Interface swaps in a minibinder against mannose-6-phosphate isomerase

The target is a bacterial mannose-6-phosphate isomerase.

Target sequence: MKEKMKKSNFNEDIVKLAQKNDYFRRVLLTTELSQLVVMSIQPGEDIGEETHDGIDQILSIVSGAGAAMIEGVTSPVKAGSVVVVPAGTRHNFVNTGKEPLKLYTVYAPPDHKDDTVHRTKADALTDPNEQHEE

Starting binder sequence: QRRRPLTERQRRLVEKARNYLSPEILEQMIEAFRAGFDGDYVPLRLRNKKTGTAETLLLPMDADEEEIRRRTAEALAKLQ

This is the structural model for those sequences.
């Protein structure tokens, strides 16, 4: 396990961090106004239908193939895709391929408790700190 | 835009899913295939018209009927 990175010294190759990450969710850095997270979504899994009131999300695909489902519209995503989800927008991201979908995402402001790690989607679904208001 | 005929693999999934998906969801799948979807898991959006909630059903292209039944039932249960 790696030590938590310090805010003032965070300057990393985010592509490498996302590609090396095998956890469903791993918070890398939380500041007052933003949060950087890496995710790995298994083939045939999704993040889950969500709406974040008061929180914007920027999600960047590093590798793999998937789809963004935004307000009922499904669009393909691939390495180099970026998707911006404004606050209050219903969305989901799905892995439609055979390889893990590797990505990093920024929440503004933070959405998850600092230092959150979910090894699997099942762990995320059972985490008492992840209250969902749909 | 020109609609594509279904591949044999796609037709097999449609036929296996016919008894488990509503006509509306089956049509959603067929339309994705005709529009050129070529991934390994087809995403289908299920809606509960009474509550306005939605869930995503992901079906493997090679799913057998039991896997289709199980995944469909799980997605429908979440729509409550």
């Amino acid at each position: 396990m790696k030590e938590k990175m310090k805010k003032s010294n965070f300057n990393e190759d985010i592509v490498k961090l996302a590609q090396k990450n095998d956890y469903f969710r791993r918070v890398l850095l939380t500041t007052e106004l933003s949060q950087l997270v890496v995710m790995s979504i298994q083939p045939g899994e999704d993040i889950g239908e969500e709406t974040h009131d008061g929180i914007d999300q920027i999600l960047s695909i590093v590798s793999g193939a998937g789809a963004a489902m935004i307000e009922g519209v499904t669009s393909p995503v691939k390495a180099g895709s970026v998707v911006v989800v404004p606050a209050g927008t219903r969305h989901n991201f799905v892995n439609t391929g055979k390889e893990p979908l590797k990505l990093y995402t920024v929440y503004a402001p933070p959405d998850h408790k600092d230092d959150t790690v979910h090894r699997t989607k099942a762990d995320a679904l059972t985490d008492p700190n992840e209250q969902h208001e749909e | 835009q020109r609609r594509r005929p279904l591949t044999e693999r796609q037709r097999r999934l449609v036929e296996k899913a016919r008894n488990y998906l509503s006509p509306e969801i089956l049509e959603q799948m067929i339309e994705a295939f005709r529009a050129g979807f070529d991934g390994d898991y087809v995403p289908l959006r299920l809606r509960n018209k009474k509550t306005g909630t939605a869930e995503t059903l992901l079906l493997p292209m090679d799913a057998d009927e039991e896997e289709i039944r199980r995944r469909t039932a799980e997605a429908l249960a979440k729509l409550q």

All structures and all effects at the binding interface described here are computed rather than measured.

1. Swapping Y41W, R45E and R71M into the starting binder is predicted to be strongly deleterious. In the parent sequence, Y41 on the first strand rests against target P43, G44 and T96, R45 forms a salt bridge with target E49, and R71 on the third helix only grazes the target. The variant cannot be placed reliably, so the responsible swap is unclear.

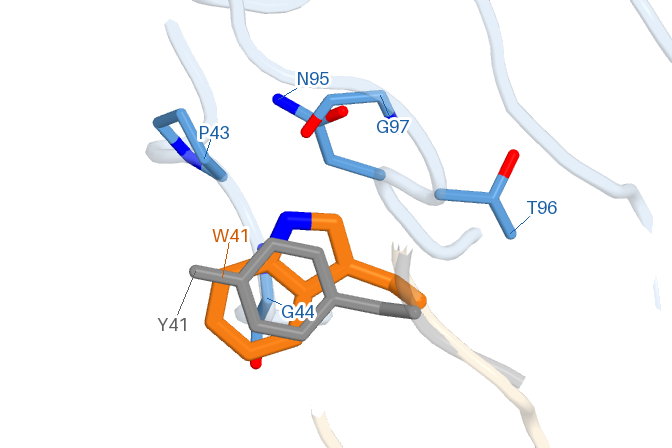
Y41W is laid onto the parent's pose near target P43, G44 and T96, with the old side chain gray, the new one orange and target residues blue. These views use one predicted model apiece and draw its polar contacts as dashes; the discussion ignores those that don't recur across predictions.

2. D40P with R71F is also predicted to be strongly deleterious. Binder loop residue D40 makes a backbone hydrogen bond with target T96 and a salt bridge with target K98. Proline, lacking both an amide hydrogen and a charge, makes neither, and neighbouring Y41 loses its own backbone bond to T96. F71 has no stable contact, so the disrupted backbone pairing is the likelier cause.

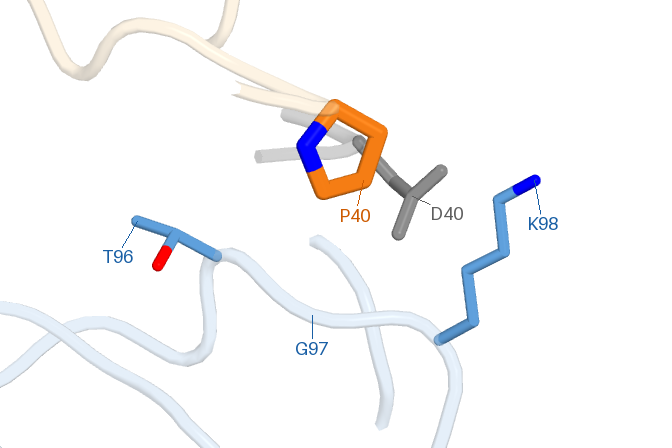
D40P is shown beside target T96, G97 and K98.

3. The prediction for Y41F and T56L is deleterious. F41 keeps the backbone bond but no longer reaches target P43. On the second strand, L56 trades threonine's hydrogen bond to target N92 for packing against target D46 and V94, and binder D40 loses its salt bridge. Either missing hydroxyl could contribute.

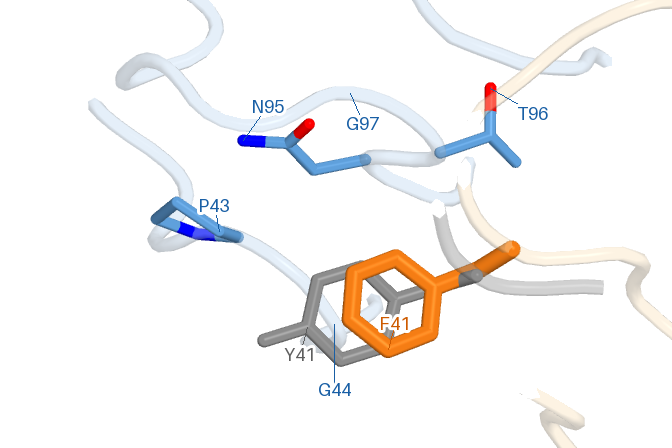
Y41F is shown with target P43, G44 and T96.

4. Together, Y41D, E55L and R71K are predicted to be strongly deleterious. No dependable pose emerges. Binder E55 and R71 only brush the target in the parent, which casts suspicion on replacing the packed ring of Y41 with a short, charged side chain.

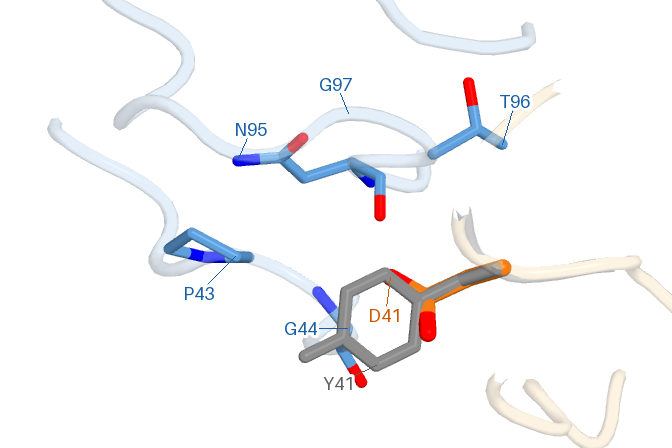
Y41D is laid onto the parent's pose beside target P43, G44 and T96.

5. D40E and L58K have a strongly deleterious predicted effect. Binder L58, on the second strand, lies against target G44, E45, D46 and V94. Lysine may sit poorly against the valine despite the nearby acids, but the variant's placement is too uncertain to confirm this.

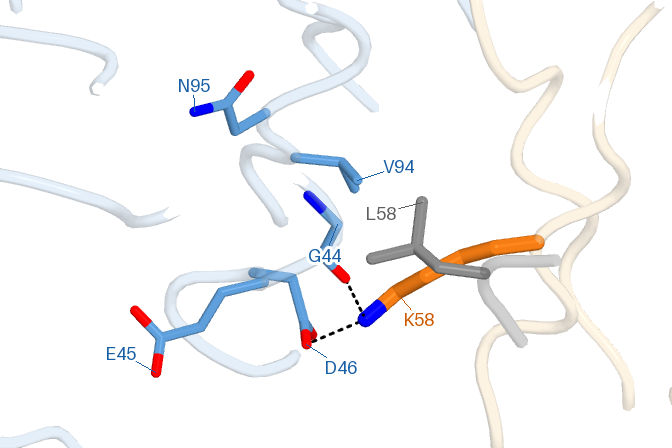
L58K is shown with target G44, E45, D46 and V94.

6. Pairing Y41F with P43L is predicted to be strongly deleterious. The binder's P43 normally nestles against target M69, V94 and T96. Leucine adds bulk and removes proline's backbone constraint, which may spoil that fit, although there is no trustworthy pose to check.

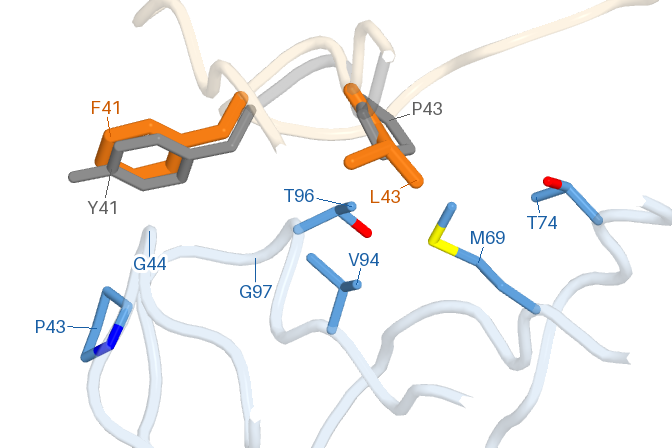
Y41F and P43L appear with target G44, M69, V94 and T96.

7. The design carrying D40E, Y41M and R45K is predicted to be strongly deleterious. Charges are preserved, yet the binder finds no reliable placement. Losing the aromatic ring that lies on target P43, G44 and T96 is one possible explanation.

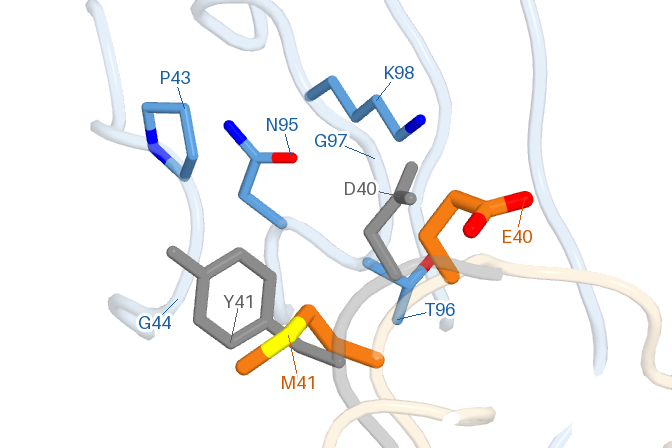
Y41M and D40E appear with target P43, G44, T96 and K98.

8. For Y41L, R45Y and T56Y, the predicted effect is strongly deleterious. The swaps remove the ring at binder position 41, the charge that pairs with target E49 and the small side chain that bonds to target N92. Without a credible pose, their effects cannot be separated.

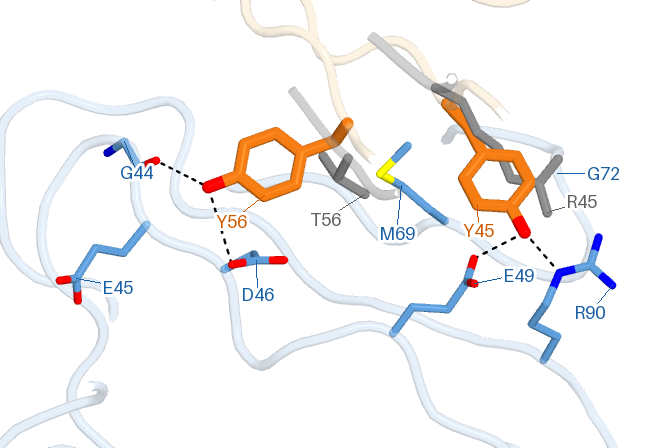
T56Y and R45Y are shown near target D46, E49, M69 and R90.

9. D40E with R45E is predicted to be beneficial. Binder R45 pairs with target E49 but also sits near the positive target R90; glutamate gives up the first interaction and turns the second into a salt bridge. Binder E40 keeps the backbone bond to target T96 without the bridge to K98, and binder R47 now approaches target R90. The charge reversal plausibly drives the gain, though it is not isolated. Both swaps carry forward, and their earlier poor showings probably reflect the accompanying changes.

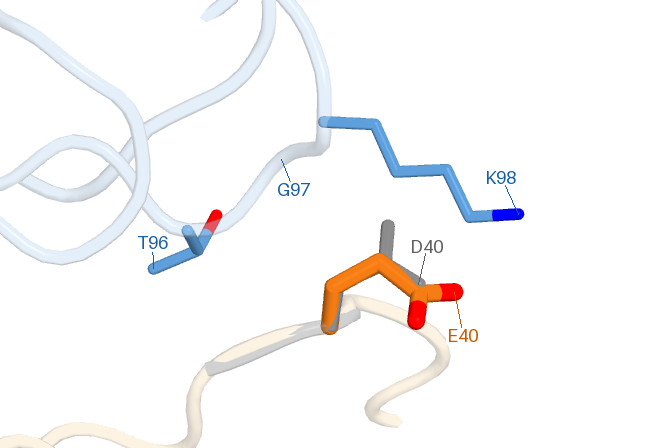
D40E is shown beside target T96, G97 and K98.

10. On this new parent sequence, F37M and L58F are predicted to be deleterious. Binder loop residue 37 extends its contacts from target T96 to A67, T74 and P76, and F58 touches target D46 along with leucine's partners. Binder R47 gains a salt bridge to target E49, while binder T56 leaves target M69 and bonds to D46. The contacts, mostly gains, do not readily explain the result.

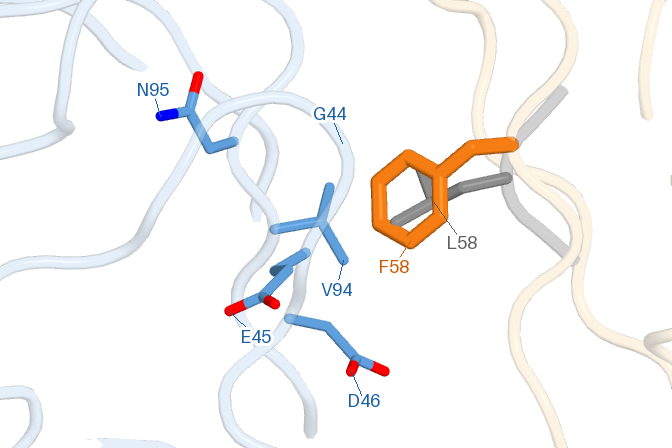
L58F is shown with target G44, E45, D46 and V94.

11. A54V, E55A and A75T have a beneficial predicted effect. On the second strand, A54 touches only target R90, whereas valine also reaches target E49. Binder positions 55 and 75 make no stable contact before or after, so better packing against these charged side chains is the simplest inference. All three swaps join the parent sequence.

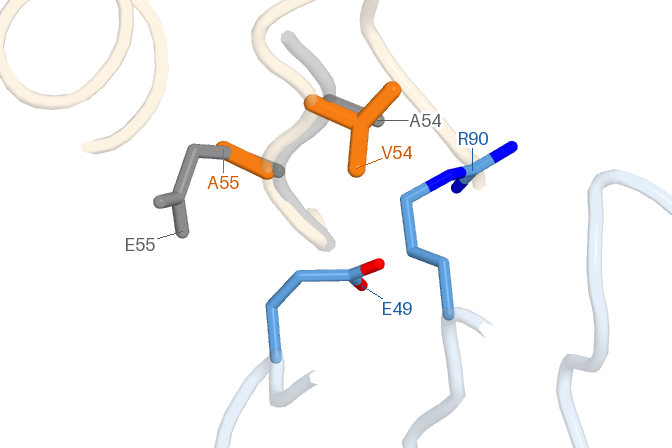
A54V and E55A appear with target E49 and R90.

12. Combining E45K, T56W and L58S is predicted to be strongly deleterious. K45 forfeits the salt bridge to target R90, and W56 touches target N92 without the hydrogen bond. S58 bonds to the backbone of target G44 but loses contact with V94. Binder P43 and V54 also part from target M69 and R90, respectively, suggesting damage across both strands.

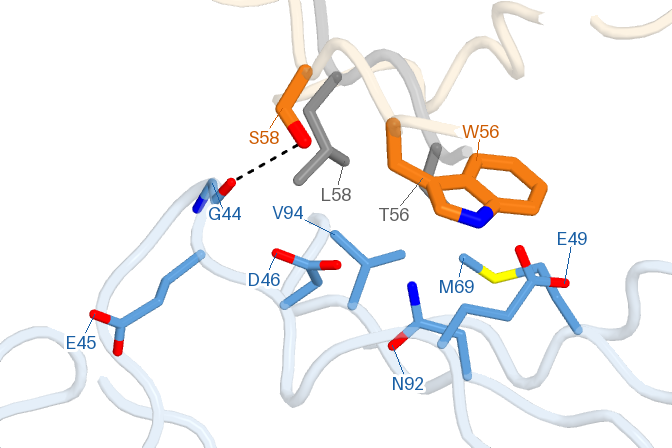
T56W and L58S appear with target G44, M69, N92 and V94.

13. E15A, L58V and M61A are predicted to be beneficial. V58 keeps leucine's contacts with target G44 and V94 while withdrawing from the target's acidic E45 and D46. A compact, strand-favoring side chain may fit better here, although the swaps at binder positions 15 and 61, which lack stable contacts, could act indirectly. All three are retained.

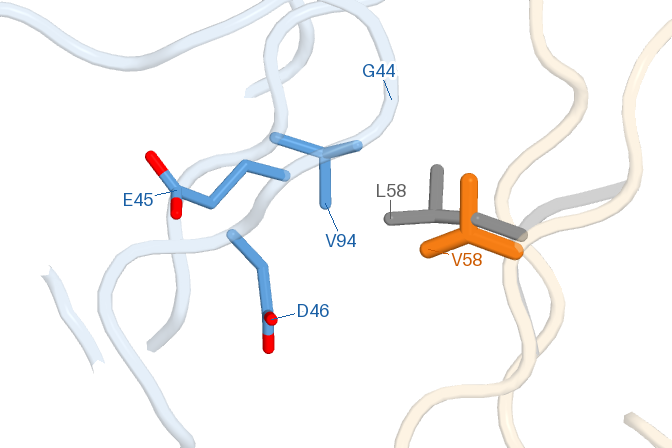
L58V is shown with target G44, E45, D46 and V94.

14. With R47H, V54F and V58H, the prediction is strongly deleterious. H47 removes a like charge near target R90, but F54 loses valine's contact with target E49. H58 bonds to the backbone of target G44 and spreads onto target E45 and D46. Excess bulk at binder position 54 or 58 may outweigh the apparent gains.

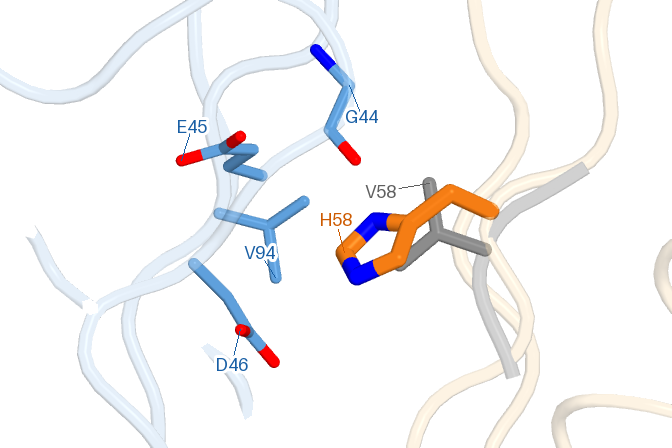
V58H is shown with target G44, E45, D46 and V94.

15. E40D, E45K and V58A are predicted to be strongly deleterious. D40 preserves the loop's contacts, but K45 cannot pair with target R90, and A58 no longer reaches target V94. These losses are the likelier causes.

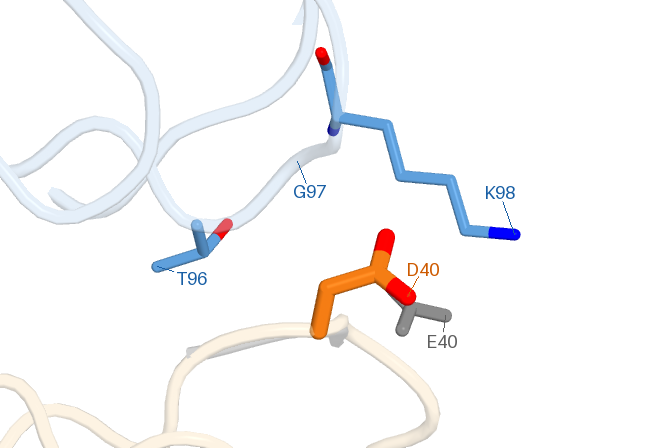
E40D is shown beside target T96, G97 and K98.

16. Introducing E40Q, P43I and V54Y is predicted to be strongly deleterious. The binder shifts, positions 40 and 41 lose their backbone bonds to target T96, and positions 37 and 43 no longer rest on it. Y54 keeps valine's partners. Separation from T96 probably explains the result, whichever swap triggers it.

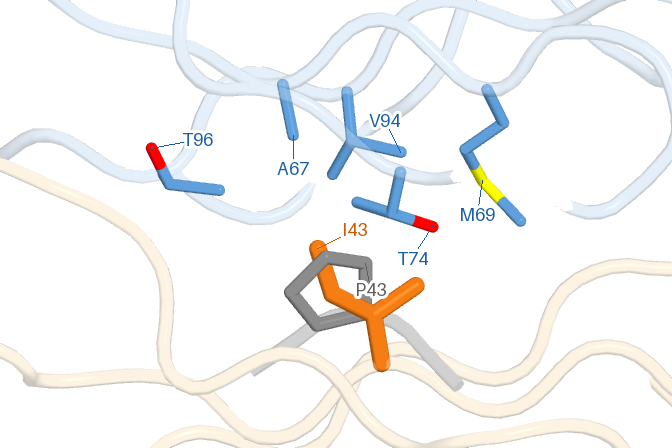
P43I is shown with target M69, V94 and T96.

17. I25V and R69E are predicted to be neutral. These positions, on the binder's second and third helices, have no lasting target contact in either form. The parent sequence is kept.

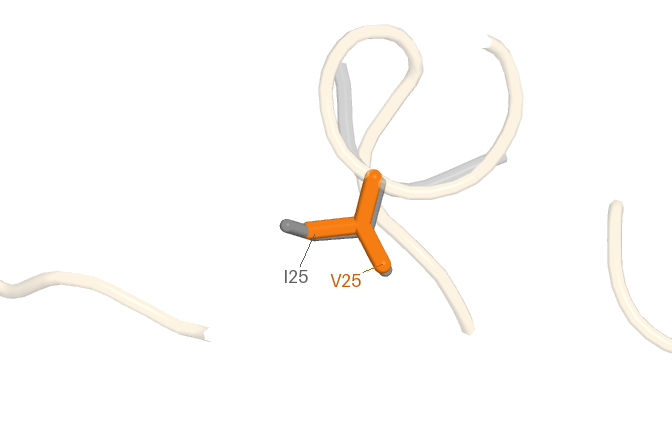
I25V is shown with no target residue close enough to draw.

18. The predicted effect of E40D, E45D and R47F is deleterious. D40 keeps the loop's contacts, D45 still pairs with target R90 and also touches target M69, and F47 removes a like charge. These contacts do not account for the decline, and the swaps are not retained.

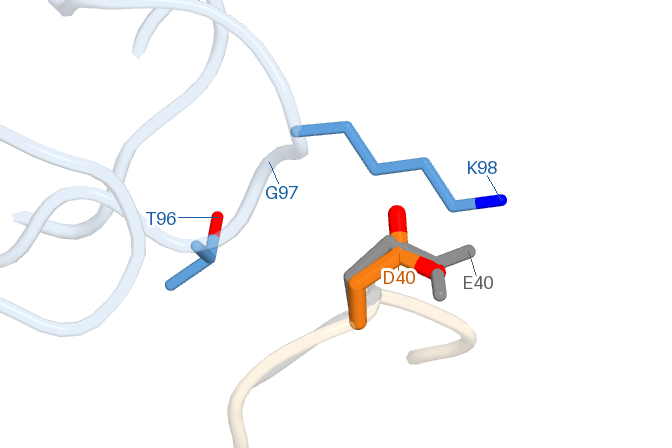
E40D appears with target T96, G97 and K98.

Design 13 is the best overall and is predicted to be far better than the start. It carries E15A, D40E, R45E, A54V, E55A, L58V, M61A and A75T.

Final binder sequence: QRRRPLTERQRRLVAKARNYLSPEILEQMIEAFRAGFDGEYVPLELRNKKTGTVATLVLPADADEEEIRRRTAETLAKLQ

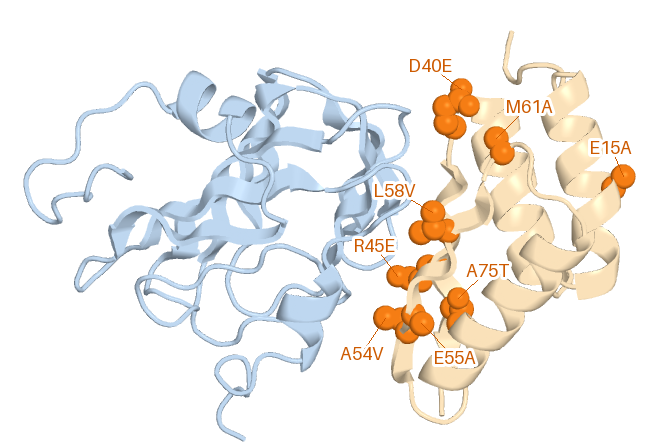
The final complex shows the target in pale blue and the binder in pale orange, with side chains that differ from the start as orange spheres.

The predictions favor a binder whose positions 40 and 41 pair backbone to backbone with target T96, supported by F37 and P43. They favor an acidic residue at 40, tyrosine at 41 and proline at 43, although replacements there always come with other swaps. At binder position 45 they favor glutamate facing target R90, even with target E49 nearby. Along the second strand they favor compact, branched side chains: valine at 54 against target E49 and R90, threonine at 56 bonding to target N92, and valine at 58 against target G44 and V94.

The predictions disfavor designs that disturb the T96 pairing, place lysine at binder position 45, put bulky rings at 54, 56 or 58, or shrink 58 until it misses target V94. Extra contacts alone do not reliably improve predicted binding.